Scientist: The target is a YdhG-like domain-containing protein: MSNESPFAILSGLLRPYAPQMTVKADTGETYLLEEERSEPKPQMFGKAQIGKRYTSLHLMGVYCRPELLDGMSDALRKRMQGKSCFNFTKAEQIPRAELERLIRRCYESL

The starting minibinder is: LTRAQLRRVVREFPEDVLNLFQNLVDYNSGGGGDEDDAAVARALAAAVAAGDLTDAQVDRMVDFLEKHEPEMAENQYYALLRLEQ

In silico complex, binder last:
Amino acid sequence: MSNESPFAILSGLLRPYAPQMTVKADTGETYLLEEERSEPKPQMFGKAQIGKRYTSLHLMGVYCRPELLDGMSDALRKRMQGKSCFNFTKAEQIPRAELERLIRRCYESL
Amino acid sequence: LTRAQLRRVVREFPEDVLNLFQNLVDYNSGGGGDEDDAAVARALAAAVAAGDLTDAQVDRMVDFLEKHEPEMAENQYYALLRLEQ
């Protein structure tokens, strides 16, 4: 079985950060990392979620620091909805190297 | 969260809440007793694009968050508080 589902790719991009965070969900349809920061309460770092229409990546860090998206490719821009969400229906749509860098920037901005 | 806090999330993150609504609500208008979900989603999308959600539309999105995404709504709310520091 291929590991190339959009969910496997997106959750795989988040998993390296799990040792530094709380894994709030790991259900095969949702993978959610929460920062261990306590004020005012722990915040979501990122979530990969299978939904009815698409598999989404949510990154709270880009909401607070939109400059992290400077230089974003058109391919990624087409997947963005709102301030913190990226939607994918096929693995081929996922610019993995670009998302790896974006997630690293989100982590480093903590 | 209180309903007032949830309304604030909806008004500050309307496209992000719409994303969740669109991805988690079944658009199948022929399959259920609430076949207006697709029409509701279309009207919400138009109102979000215009920046012009009515109070009733805000409450519909609040009801959605309470039922289906209370943890995401909490995270969005506390992100707002961090921005206001």

All structures and binding effects here are computed by a model, not measured.

The first edits are E12N and L24N. Binder E12 grazes target K83, and L24 grazes target Q49 and K52. Which binds more strongly, this design or the start?

Colleague: This design is predicted to be stronger, so both edits stay. N12 still brushes K83, N24 has no lasting contact, and binder N75 loses a backbone hydrogen bond to target Q43. The contacts don't explain the gain.

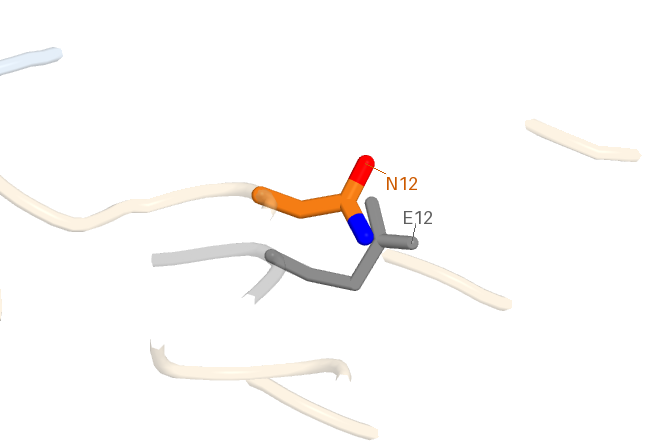
E12N, with the old side chain gray and the new orange; target residues, blue in close-ups, are too distant to appear here. These views use one predicted model apiece and draw its polar contacts as dashes; some don't hold up in repeat predictions, and the text doesn't count them.

Scientist: Next come E15A, L20R, A79S and L83K. The old residues meet target G82, H58, Y63 and C64 respectively, L20 only lightly. How does this compare with the best design so far?

Colleague: Predicted binding is far weaker, with no reliable placement on the target. Putting polar or charged groups at hydrophobic positions may be responsible, but no single edit can be blamed. All are dropped.

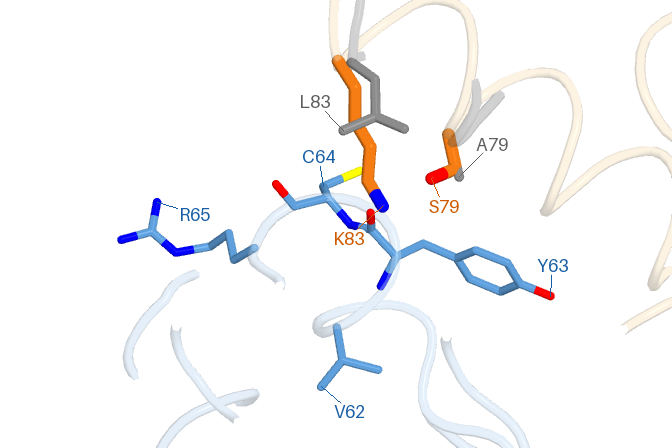
A79S and L83K overlaid on the earlier pose, near target V62, Y63, C64 and R65.

Scientist: In helix 2, L18 grazes target Q81 and Q22 hydrogen-bonds to it. Should I worry about L18V with Q22Y?

Colleague: Yes, binding is predicted to worsen, so neither stays. V18 makes no persistent contact, and Y22 rests against target R53 without the Q81 bond. Binder D16 and N19 also lose hydrogen bonds, suggesting a disturbed polar network.

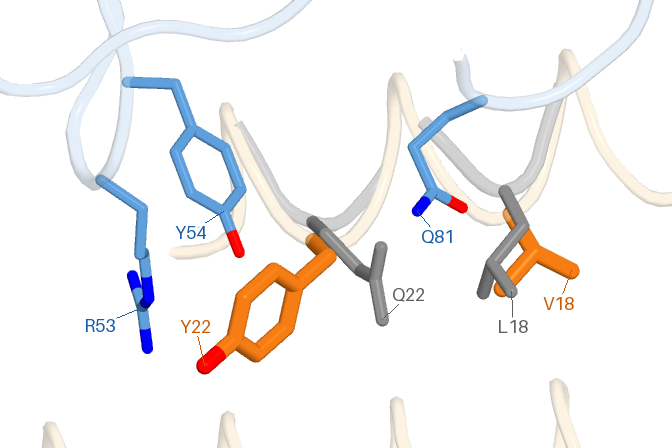
Q22Y and L18V with target R53, Y54 and Q81.

Scientist: Is the set E15A, D16M, E74Y and A79R an upgrade? E15 touches target G82, and D16 hydrogen-bonds to target Y63 and the K83 and S84 backbone. E74 forms a salt bridge with target K41, while A79 lies against Y63.

Colleague: No, it's a large predicted downgrade and is discarded. The binding mode is uncertain. Methionine cannot reproduce aspartate's hydrogen bonds, and arginine may crowd Y63, though these effects can't be separated.

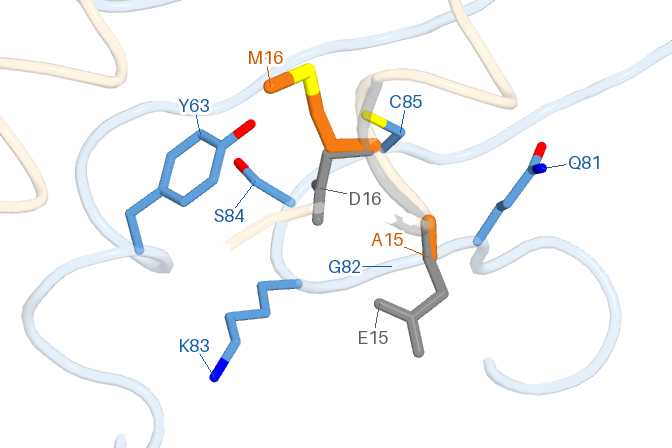
D16M and E15A overlaid on the earlier pose, with target Y63 and Q81 through C85.

Scientist: Consider R82W in helix 5. R82 touches target C64 and sits near the similarly charged R37. Does the edit raise, lower or preserve binding?

Colleague: It sharply lowers predicted binding, so R82 stays. No dependable complex emerges. Any relief of charge repulsion seems outweighed, perhaps because a rigid, bulky ring fits poorly where a flexible chain sat.

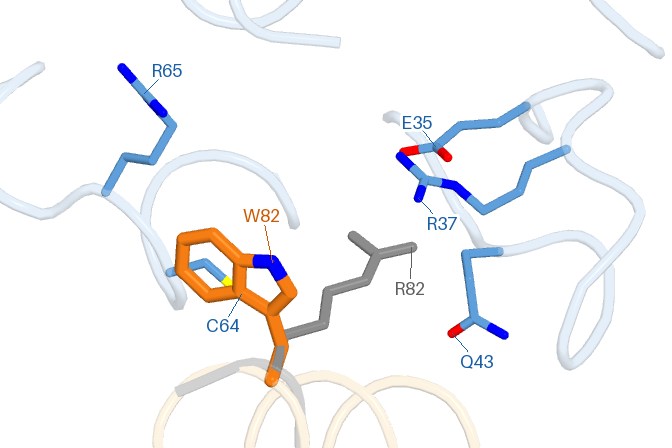
R82W overlaid on the earlier pose, near target E35, R37, Q43 and C64.

Scientist: Now N23V and A79V. N23 nestles against target G51 and Y54 and hydrogen-bonds to the backbone from K52 to Y54, while A79 touches target Y63. Which is stronger, this or the best design so far?

Colleague: The best design so far stands, by a wide predicted margin. The variant has no trustworthy placement. Valine lacks the amide that bonds to that backbone, and its branch may crowd Y63. Either could matter.

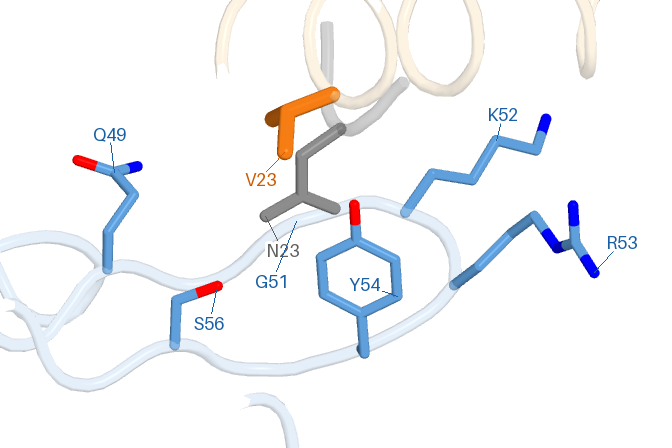
N23V beside target G51, K52, R53 and Y54.

Scientist: How does the design bind with Q22E, which replaces the glutamine bonded to target Q81?

Colleague: About as well in the prediction, so Q22 remains. E22 keeps the Q81 hydrogen bond and adds a salt bridge to target R53. Other hydrogen bonds appear nearby, but binder N19 loses hold of target Y54 and binder D16 leaves target C85. The gains and losses may cancel.

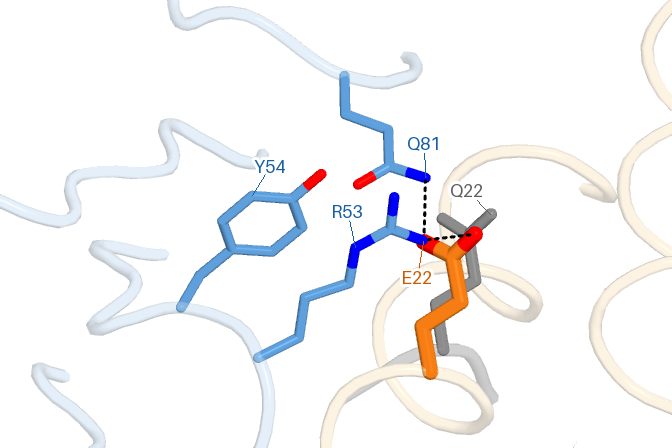
Q22E with target R53, Y54 and Q81.

Scientist: M72 rests on target M44 and H58, and E74 pairs with target K41. Could M72R with E74R wreck binding?

Colleague: Yes, it is expected to be far worse, and both are rejected. There is no convincing pose to inspect. Plausibly R72 brings charge into a packed site while R74 repels K41, but neither is tested alone.

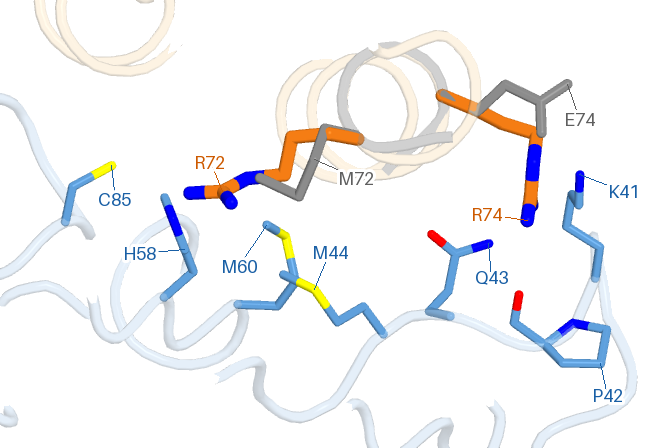
M72R and E74R overlaid on the earlier pose, with target K41, M44 and H58.

Scientist: Y78 lies against target P40, K41 and Q43. Is Y78F an upgrade?

Colleague: No, it's a predicted downgrade, so Y78 is retained. F78 touches the same residues. Farther away, binder N23 gains a bond to target S56, while binder D16 and N19 lose contact with target C85 and Y54 respectively. The local contacts don't show why the hydroxyl matters.

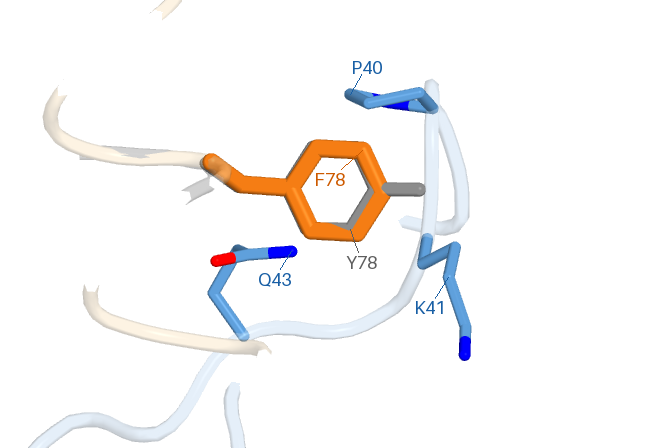
Y78F beside target P40, K41 and Q43.

Scientist: Consider Q22Y alone, again replacing the partner of target Q81. Does binding rise, fall or hold?

Colleague: It falls in the model, and the edit is dropped. Y22 only skims target R53. Glutamate keeps the Q81 bond and holds level, whereas tyrosine loses it in both designs, so that bond probably contributes.

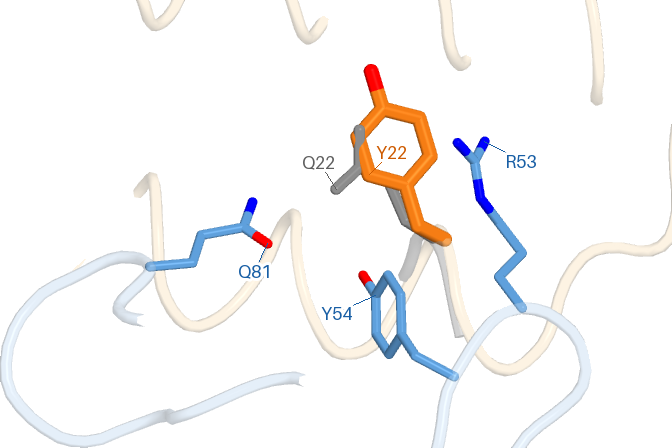
Q22Y with target R53, Y54 and Q81.

Scientist: N75 touches target M44 and M60 and hydrogen-bonds to the M44 backbone. How does N75F rank against the best design so far?

Colleague: N75F is predicted to be stronger and carries forward. F75 sits against target L32, Q43 and M44, with its backbone bonded to Q43, and binder A79 now reaches M60. Covering this partly hydrophobic patch with a ring seems worth more than the asparagine's hydrogen bond.

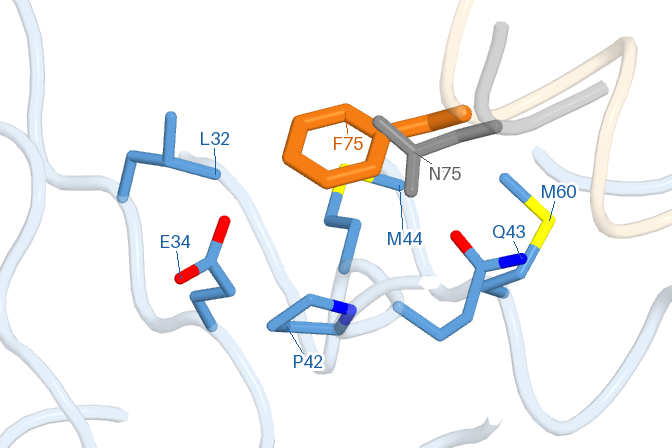
N75F among target L32, Q43, M44 and M60.

Scientist: Binder L81 has no lasting target contact. How does the L81E design bind?

Colleague: Far more weakly, by prediction, and its position on the target is uncertain. L81 stays. Contacts don't explain this, though the leucine might support the binder's own fold.

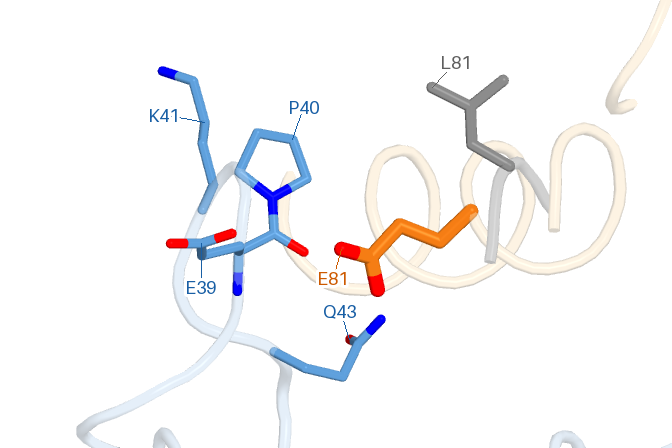
L81E overlaid on the earlier pose, with target E39, P40, K41 and Q43.

Scientist: Should I be concerned about N12E with Y78F? N12 brushes target K83, and Y78 leans on target P40 and K41.

Colleague: Yes, predicted binding is much worse, with no well-defined complex, so neither is adopted here. Y78F was unfavorable alone and may contribute, but this pair doesn't isolate it.

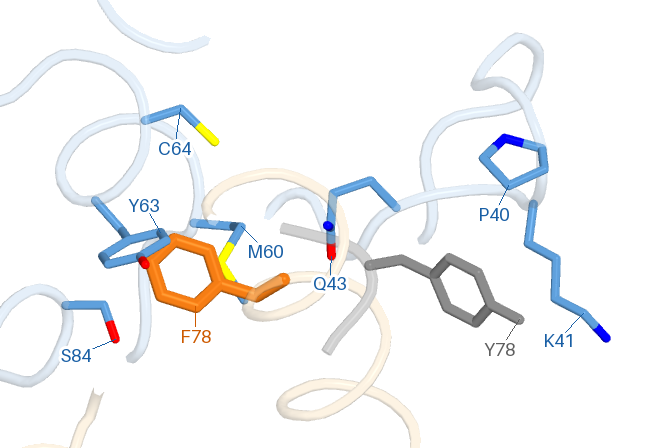
Y78F overlaid on the earlier pose, with target residues including P40, K41 and Q43.

Scientist: Are E15G, N19A, Y27F and Y78F together an upgrade? E15 touches target G82, and N19 hydrogen-bonds to target Q81 and N87 while touching C85. Y27 has no consistent contact, and Y78 meets target P40 and K41.

Colleague: Yes, a predicted upgrade, and all four are kept. G15 grazes Q81 and G82, A19 fits against Q81 and C85, F27 still lacks a stable partner, and F78 retains the tyrosine's contacts. The asparagine's hydrogen bonds appear dispensable here. The contacts don't identify the source of the gain, and Y78F may simply be offset by the others.

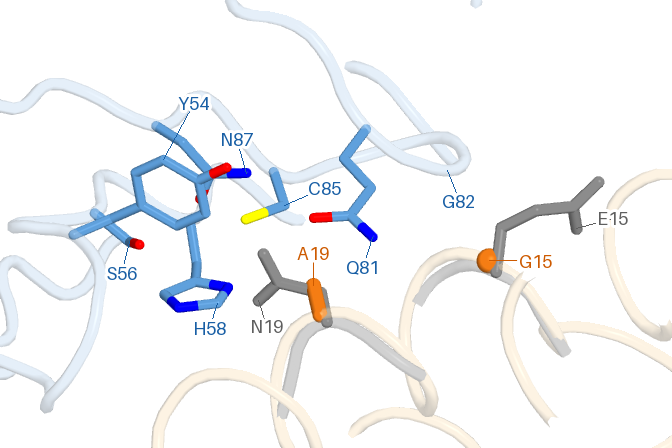
N19A and E15G near target Q81, G82, C85 and N87.

Scientist: Consider L18A with F75N. L18 skims target Q81, while F75 covers target L32, Q43 and M44. What happens to binding?

Colleague: Modelled binding drops steeply, so both are discarded. A18 still skims Q81. N75 touches target M44 and M60 but gives up L32 and Q43. Given the earlier gain from N75F alone, losing the ring is the likelier cause.

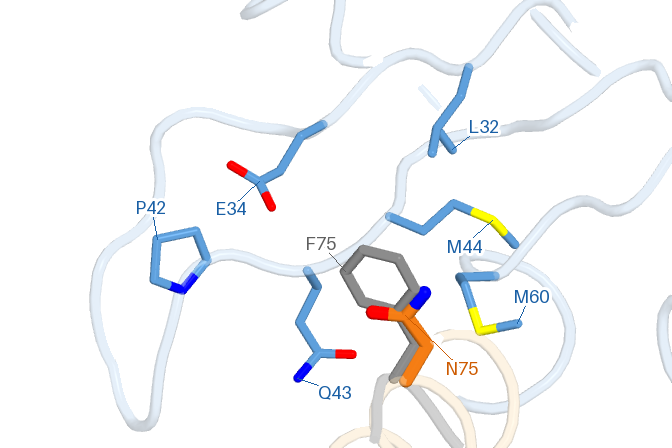
F75N among target L32, Q43, M44 and M60.

Scientist: Now F13I, E71D, A79V and L83F. F13, A79 and L83 all touch target Y63, with A79 also on target M60 and L83 on C64. E71 grazes target K24 and L32. Which design is stronger?

Colleague: The best design so far is predicted to be much stronger and stays. The variant shifts, none of its new residues holds a contact, and binder F75 and F78 lose target L32 and P40 respectively. Reshaping the side chains around Y63 probably spoils a close fit, even though they remain hydrophobic.

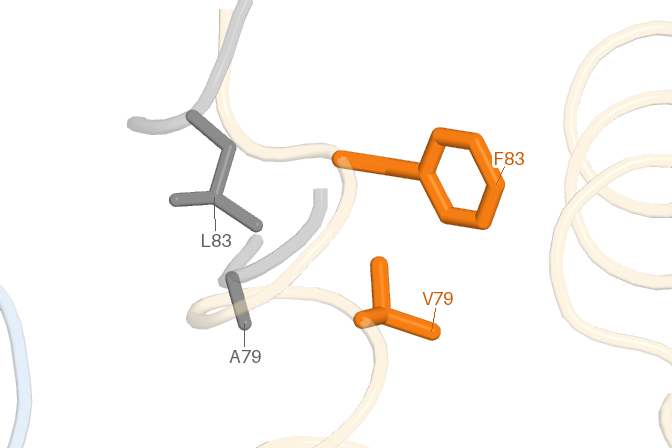
A79V and L83F, with the old binder overlaid on the new pose and no target residue near enough to draw.

Scientist: N12 lightly touches target K83, and Q76 just reaches target M60. How does the design with N12E and Q76Y bind?

Colleague: More tightly, according to the prediction, and both are kept. E12 forms a salt bridge and a backbone hydrogen bond with K83, and it touches and hydrogen-bonds to target Y63. Y76 lies against M60, a pairing that suits aromatic rings. Some contacts go, including binder E74's salt bridge to target K41. Either edit could help, but the earlier results suggest that any benefit from E12 depends on context.

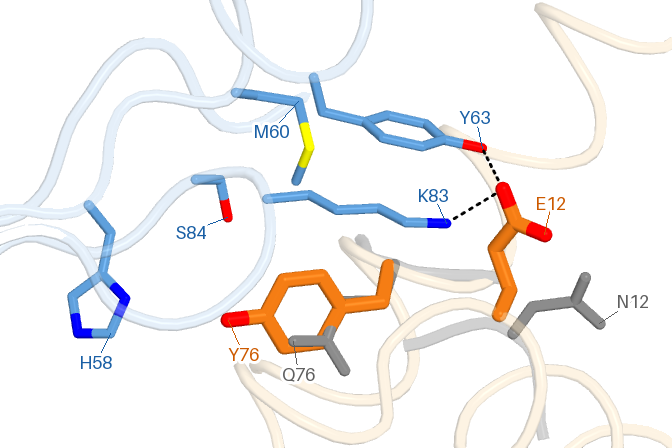
N12E and Q76Y with target H58, M60, Y63, K83 and S84.

Scientist: Which design is best overall?

Colleague: This last one, predicted to bind far better than the start, with a confidently modelled interface. It carries E15G, N19A, L24N, Y27F, N75F, Q76Y and Y78F, with E12 restored.

Its sequence is: LTRAQLRRVVREFPGDVLALFQNNVDFNSGGGGDEDDAAVARALAAAVAAGDLTDAQVDRMVDFLEKHEPEMAEFYYFALLRLEQ

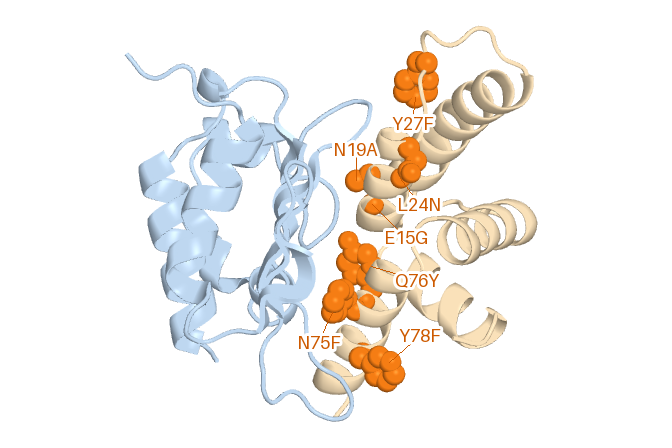
The final complex, with the target pale blue, the binder pale orange and side chains that differ from the start as orange spheres.

Scientist: What does this target want from a binder?

Colleague: The predictions favor a hydrophobic face on helix 5. The clearest case is F75, whose ring covers target L32 and M44. Around it, M72 meets target M44 and H58, Y76 meets M60, and a ring at binder position 78 meets P40 and K41. Binder F13, a small A79 and L83 surround target Y63.

They also favor polar contacts from helix 2: D16 bonding to target K83 and S84, N23 to the target backbone from K52 to Y54, and glutamine or glutamate at 22 to target Q81. On helix 1, E12 can pair with target K83 in a suitable context.

Single edits argue against tyrosine at binder position 22, glutamate at 81 and tryptophan at 82, and against Y78F by itself. The predictions also disfavor enlarging A79, making D16 or N23 hydrophobic, and placing arginines at 72 and 74, though those warnings come only from combined edits.